Side-chain replacements in a minibinder for ribosome hibernation promoting factor

The target, bacterial ribosome hibernation promoting factor: MQIEISGQNIEVTQALRAYVTEKTDRLVRHFDNLISAHFVLRLEKLEHFAEGTVSVGGRTNPLHADAVAEDMYAAIDALIDKLDRQVRRHKDKVTDHRASRPEKAD

The starting binder, 86 residues long: MSEEEREKFIKEFNEFLAKKRKEADEWLKKIGASPEQRAMFEDELYQIKNEAIKAFDSYSIEELMEIADRRLKAFKKRIEEREKEQ

Computed backbone of the complex, before any changes:
Amino acid sequence: MQIEISGQNIEVTQALRAYVTEKTDRLVRHFDNLISAHFVLRLEKLEHFAEGTVSVGGRTNPLHADAVAEDMYAAIDALIDKLDRQVRRHKDKVTDHRASRPEKAD
Amino acid sequence: MSEEEREKFIKEFNEFLAKKRKEADEWLKKIGASPEQRAMFEDELYQIKNEAIKAFDSYSIEELMEIADRRLKAFKKRIEEREKEQ
């Protein structure tokens, strides 16, 4: 899975990059059809915004979420939780559709 | 805001951070912190310092110190939660 991280008004340090990568691996463990992710880390005054867009195989529209917190690590945690919920909903929707049809068997 | 006021602010905030670093170094040693956990702590201090320098025109030094204290407390809690997960 390809991960891109950019910063706006904040330096994306190696520690932040490693943290985003580690938390994103959690999504990959739950859903192996993730193609790529793009994260934007932004500082506005003392508010830390984390935004993420995830491309999933078989979807036209990517998954998207954002979060804000008093520190960037907390914002990243909240963002990943939101994306995780969307990935799980997508997986459940696909599984439920396949359970009513034999597509999952090939 | 004058250059003298900015320099005074930076000096006082750096002294505050030096005290926090000393306290954290003792705590990190006590818990046997990993190189990764130490890198995260150093990054948190780096971000706190840079953000305070950007914000000193809009916030008092007392407000910035209080915010820094909250962030460092949350960092310690985050490290402790990772230890439980292992």

The binder meets the target mainly through its second and third helices. The site includes target loop residues N9, I10, E11 and T13, a patch formed by L43, L46 and H48, the helical tyrosines Y19 and Y73, and the acidic E22, E70, D71 and D77. From here on, residues belong to the binder unless marked as the target's. All structures and binding effects are computed, and none has been tested by experiment. Each design is compared with the parent sequence, the best one up to that point.

1. What does R78I do in helix 3, where arginine lies against target Y19 and Y73 and forms salt bridges with target D71 and D77? Predicted affinity increases, and this becomes the parent sequence. I78 rests on target Y73 and A74, while R71 pairs with target D71 and F75 reaches target Y73. These neighbors may make up for the lost charge pairing.

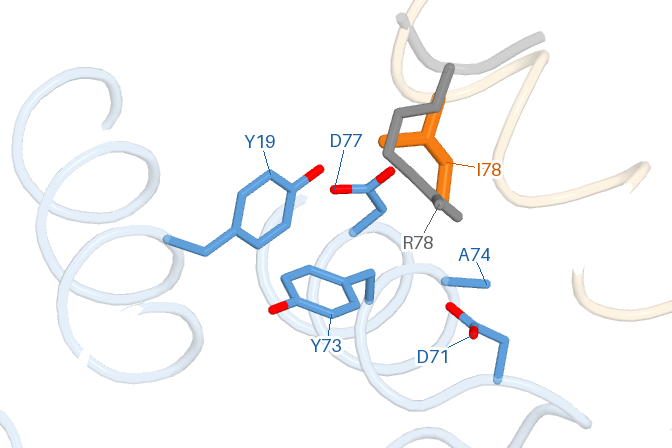
R78I, with the old side chain in gray, the new one in orange, and target Y19, D71, Y73, A74 and D77 in blue. These views use one predicted model apiece and draw its polar contacts as dashes; the text follows the consensus of the predictions, so the two can differ.

2. In helix 2, Q47 touches target I10 and hydrogen-bonds to the target E11 backbone, while K54 hydrogen-bonds to target N9. What follows from Q47N with K54H? The design is predicted to bind far more weakly and has no reliable placement on the target. Shorter side chains may fall short of the loop, though neither replacement is tested alone.

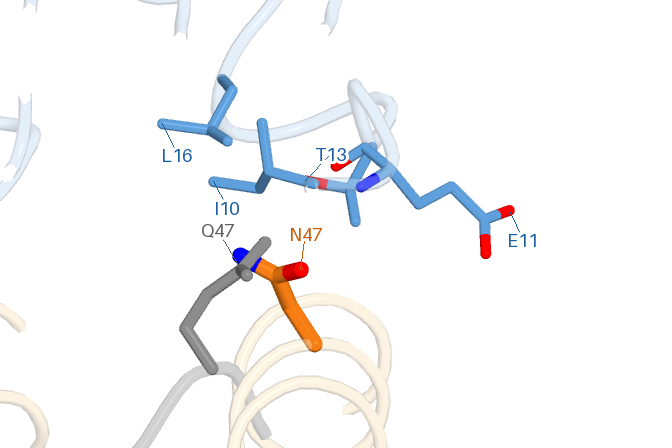
Q47N beside target I10, E11, T13 and L16.

3. How does R82Y fare, replacing a helix 3 arginine that forms a salt bridge with target E22? It comes out far behind in the prediction, with its binding position uncertain. Tyrosine has no positive charge to offer the glutamate, which is a likely cause.

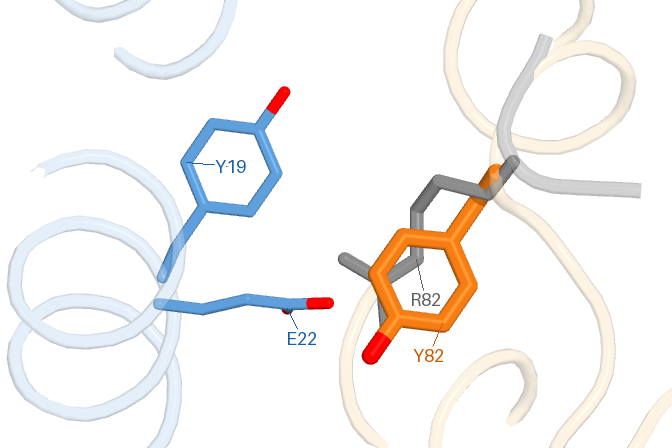
R82Y overlaid on the parent's pose, near target Y19 and E22.

4. I67 in helix 3 only grazes target L46. What happens with I67V? Predicted affinity decreases sharply, and no dependable complex emerges. So faint a contact does not explain such a large response to losing one carbon.

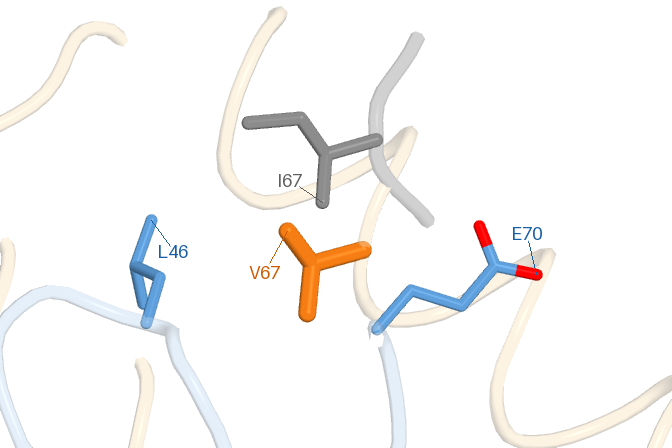
I67V with target L46 and E70.

5. What is the effect of D43W in helix 2, where aspartate hydrogen-bonds to target T13 and Y73 and sits against target T13 and A15? The predicted effect is strongly negative, leaving the bound arrangement unresolved. Tryptophan cannot accept hydrogen bonds as a carboxylate does, and its bulk may crowd the site.

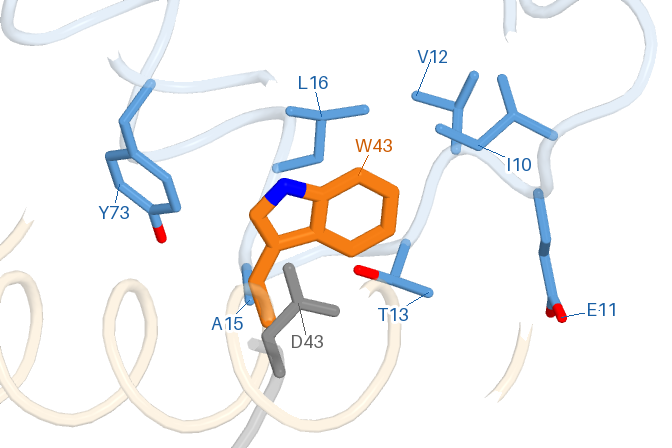
D43W among target T13, A15, L16 and Y73.

6. R70 in helix 3 forms a salt bridge with target E70. How does R70H compare? It is predicted to weaken binding greatly, and its contacts cannot be assigned with confidence. Histidine is shorter and mostly uncharged at neutral pH, so it probably cannot maintain the pairing.

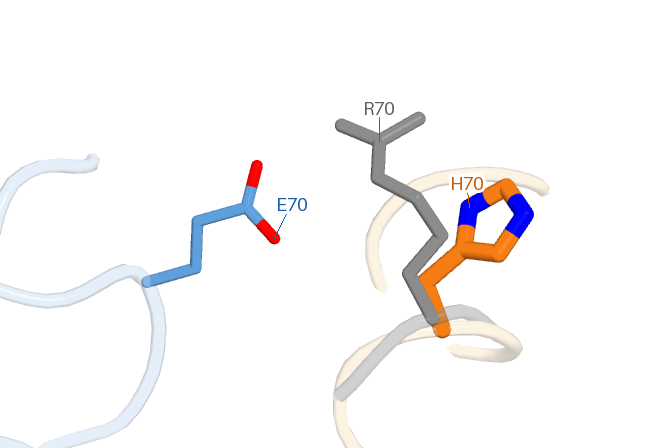
R70H overlaid on the parent's pose, next to target E70.

7. What comes of F75V, replacing a helix 3 ring that leans on target Y73? The design falls far behind in the prediction, without a well-defined bound position. Valine may be too short to reach the tyrosine, and its branching near the backbone is generally unfavorable in helices.

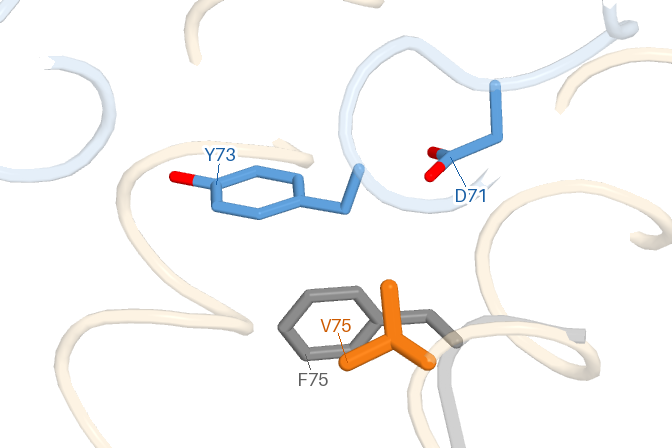
F75V overlaid on the parent's pose, with target D71 and Y73.

8. M40 in helix 2 nestles against target Y19 and Y73, and L64 in helix 3 just brushes target L46. What do M40S and L64A do together? Predicted affinity drops steeply, and the binder's placement is uncertain. Both replacements remove nonpolar surface, which could cost packing at the interface or within the binder, but their effects cannot be separated.

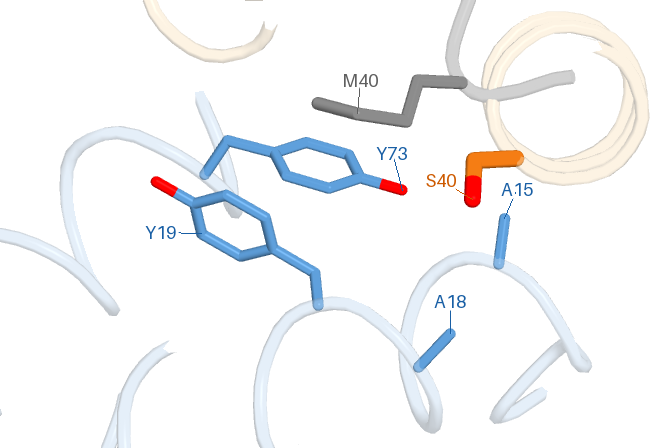
M40S near target A15, A18, Y19 and Y73.

9. What about R71E in helix 3, where arginine hydrogen-bonds to the target E70 backbone and pairs with target D71? This design is predicted to bind much more weakly and yields no trustworthy arrangement. The acidic target loop probably repels the added negative charge.

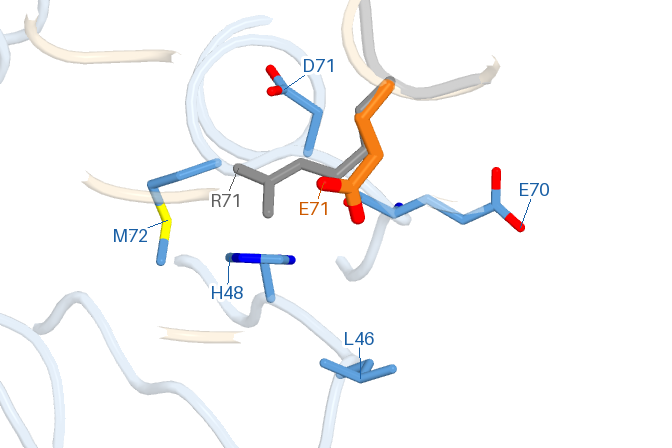
R71E overlaid on the parent's pose, by target E70, D71 and M72.

10. Q47 contacts target I10 and the target E11 backbone, while R70 pairs with target E70. Where does Q47D with R70G land? It lands far behind in the prediction, with no clear binding geometry. Aspartate lacks glutamine's hydrogen-bond donor, and glycine gives up the charge and may loosen helix 3. Either or both could be responsible.

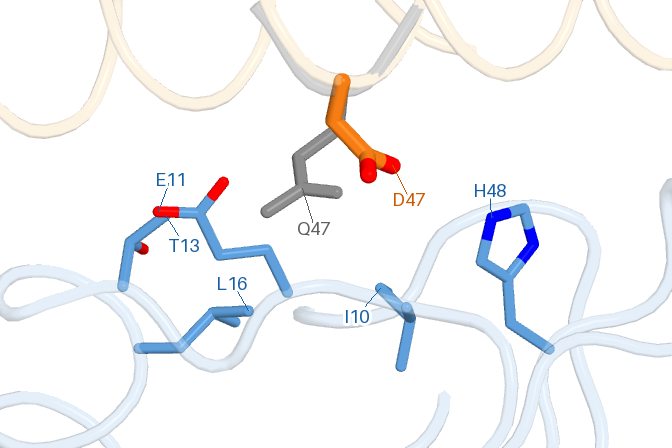
Q47D overlaid on the parent's pose, near target I10, E11 and H48.

11. What happens when F75Q puts an amide in place of the ring touching target Y73? The design is predicted to bind more tightly, and F75Q joins R78I in the parent sequence. Q75 still lies against target Y73. D43 gains packing with that tyrosine and I67 with target E70, although R71 loses its salt bridge to target D71. Glutamine may offer enough reach while suiting the polar surroundings better.

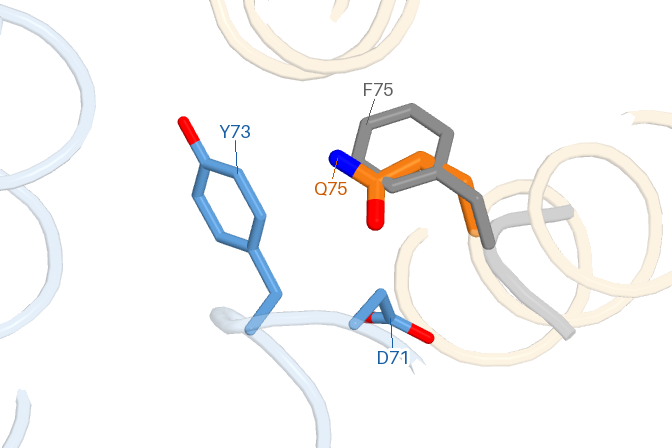
F75Q beside target D71 and Y73.

12. With Q75 in place, how does R82Y fare at the arginine that pairs with target E22? The predicted effect is again strongly negative, and the complex is poorly defined. The same result in both backgrounds suggests that this charge pair matters.

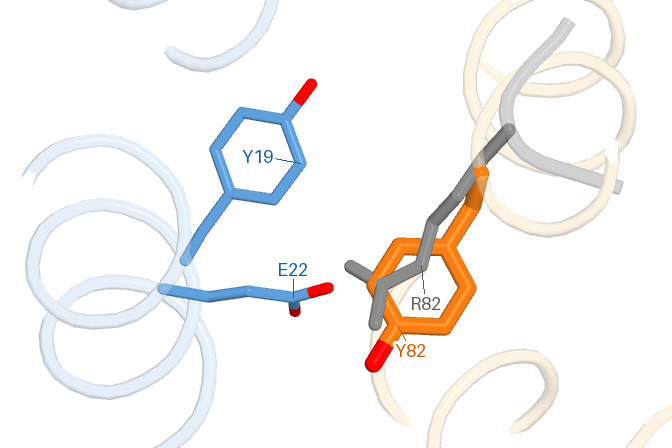
R82Y overlaid on the Q75 parent's pose, with target Y19 and E22.

13. E44 in helix 2 touches target D71 despite their shared negative charge. What does E44D change? Predicted affinity decreases greatly. D44 remains close to target D71, and R71 regains its salt bridge there, but I67, Q75 and I78 lose their packing against target E70, Y73 and Y19, respectively. The shorter acid seems to keep the repulsion while disturbing how helix 3 sits.

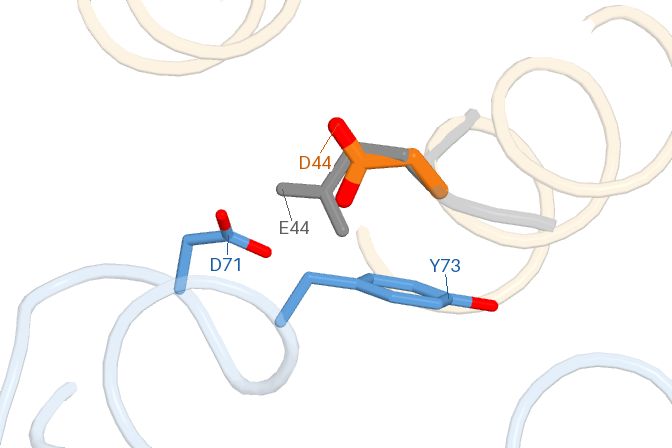
E44D next to target D71 and Y73.

14. What does Y59M do in the loop between helices 2 and 3, where tyrosine rests on target L46? It is predicted to weaken binding substantially. M59 still touches target L46, while D43 loses its packing against target Y73. A broad, rigid ring may cover the leucine better, though the contacts only partly explain the size of the loss.

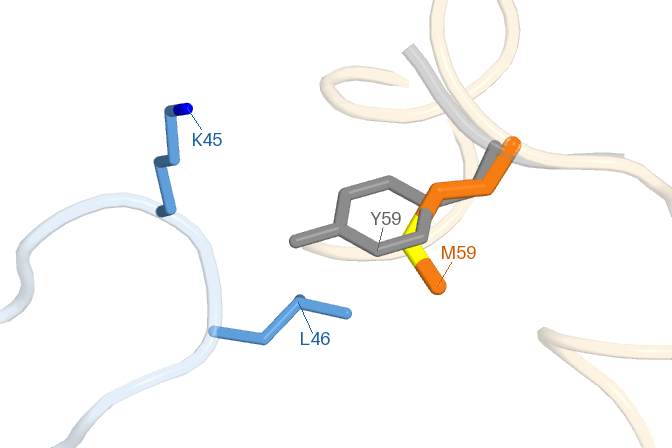
Y59M with target K45 and L46.

15. Q75 lies against target Y73. How does Q75L compare? It comes out far behind in the prediction and cannot be placed reliably. Since leucine and valine both fare poorly where phenylalanine and glutamine serve, shape and reach probably matter more here than hydrophobicity.

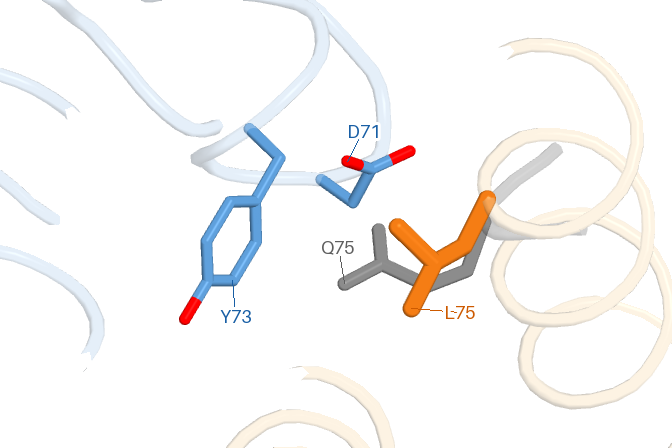
Q75L overlaid on the parent's pose, near target D71 and Y73.

16. R21 in helix 1 has no lasting contact with the target, while I78 touches target Y19, Y73 and A74. What results from R21K with I78R? The pair is predicted to strengthen binding, and both enter the parent sequence. The restored R78 forms salt bridges with target D71 and D77 and lies along target Y73 and A74, while K21 makes no regular target contact. A55 now meets target L46, and D43 loses its packing against target Y73. Arginine's charge may pay off with Q75 nearby, although isoleucine leads in the earlier F75 background. A contribution from R21K cannot be excluded.

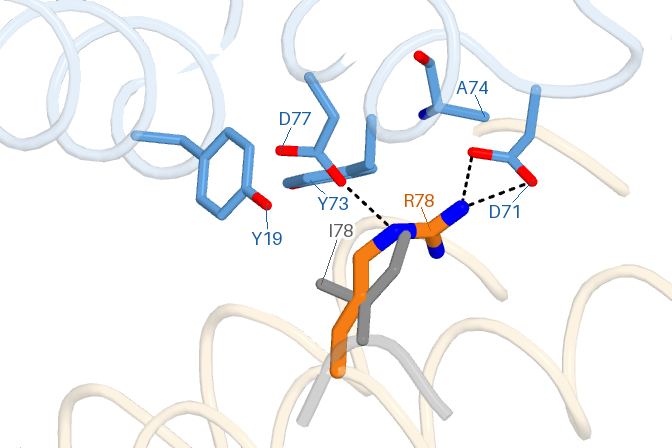
I78R among target Y19, D71, Y73, A74 and D77.

17. What does R78M do, given that arginine pairs with target D71 and D77 and touches target Y73 and A74? The design is predicted to bind more weakly. M78 keeps only the contact with target Y73, and Q75 loses its own contact with that ring. Methionine appears to give up the salt bridges without the compensation seen around isoleucine in the first design.

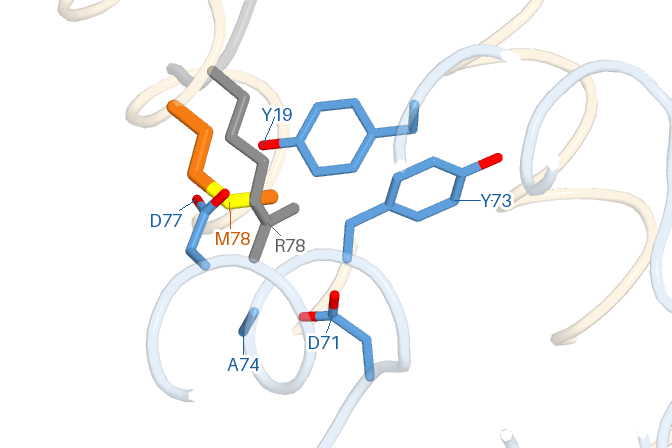
R78M with target Y19, D71, Y73, A74 and D77.

18. R71 now rests against target E70 and D71, and R78 engages target D71, Y73, A74 and D77. What is the effect of R71H with R78V? Predicted affinity falls sharply, and no convincing complex forms in the model. Removing both long, positive side chains from an acidic surface is a plausible cause, but the share of each is unknown.

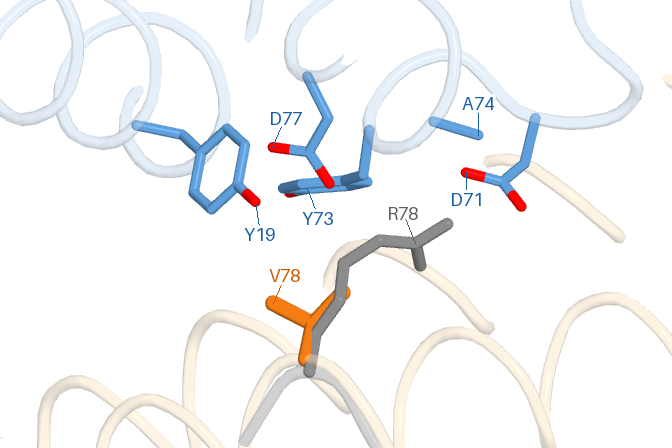
R78V overlaid on the parent's pose, by target D71, Y73, A74 and D77.

19. D43 hydrogen-bonds to target T13 and Y73 and touches target A15. What happens with D43Y? The predicted effect is strongly negative. Y43 presses against target T13, L16 and Y73 without those hydrogen bonds. E44 gains contact with target Y73, but Y46 loses its hydrogen bond to target E11 and its packing against target E11 and T13. As with tryptophan, a large ring seems ill suited to this polar spot.

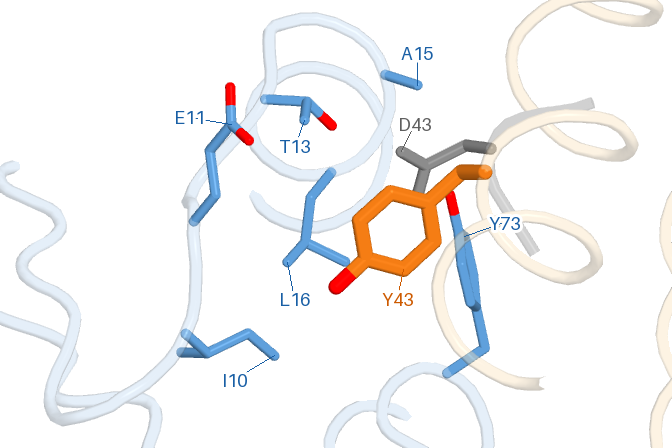
D43Y among target E11, T13, A15, L16 and Y73.

The best sequence overall is design 16: MSEEEREKFIKEFNEFLAKKKKEADEWLKKIGASPEQRAMFEDELYQIKNEAIKAFDSYSIEELMEIADRRLKAQKKRIEEREKEQ

It differs from the start by R21K and F75Q, with position 78 back at arginine. It is predicted to bind far more tightly than the starting binder, and its interface is modeled with confidence.

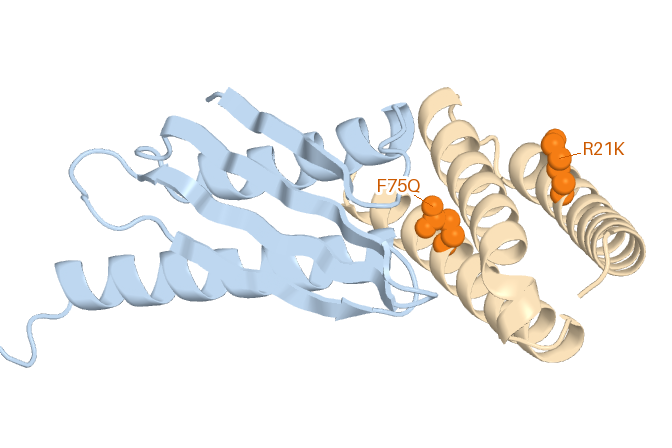
The whole final complex, with the target in pale blue, the binder in pale orange, and side chains that differ from the start as orange spheres.

What does this target want from a binder? Along helix 3, the predictions favor long, positive side chains facing its acids: R70 at target E70, R71 by target E70 and D71, and R82 at target E22. Position 78 appears to depend on context, with isoleucine ahead in the starting background and arginine ahead of methionine in the final one. Against target Y73, position 75 does best with glutamine, followed by phenylalanine, and position 67 favors isoleucine over valine.

In helix 2 and the following loop, the predictions favor a small hydrogen-bond acceptor at D43, glutamate over aspartate at 44, and the Y59 ring on target L46. They also support keeping M40 against the target tyrosines and the long, polar Q47 and K54 along the target loop from N9 to E11, though that evidence comes only from paired replacements. They disfavor bulky rings at 43, valine or leucine at 75, a negative charge at 71, and the loss of arginine at 70 or 82.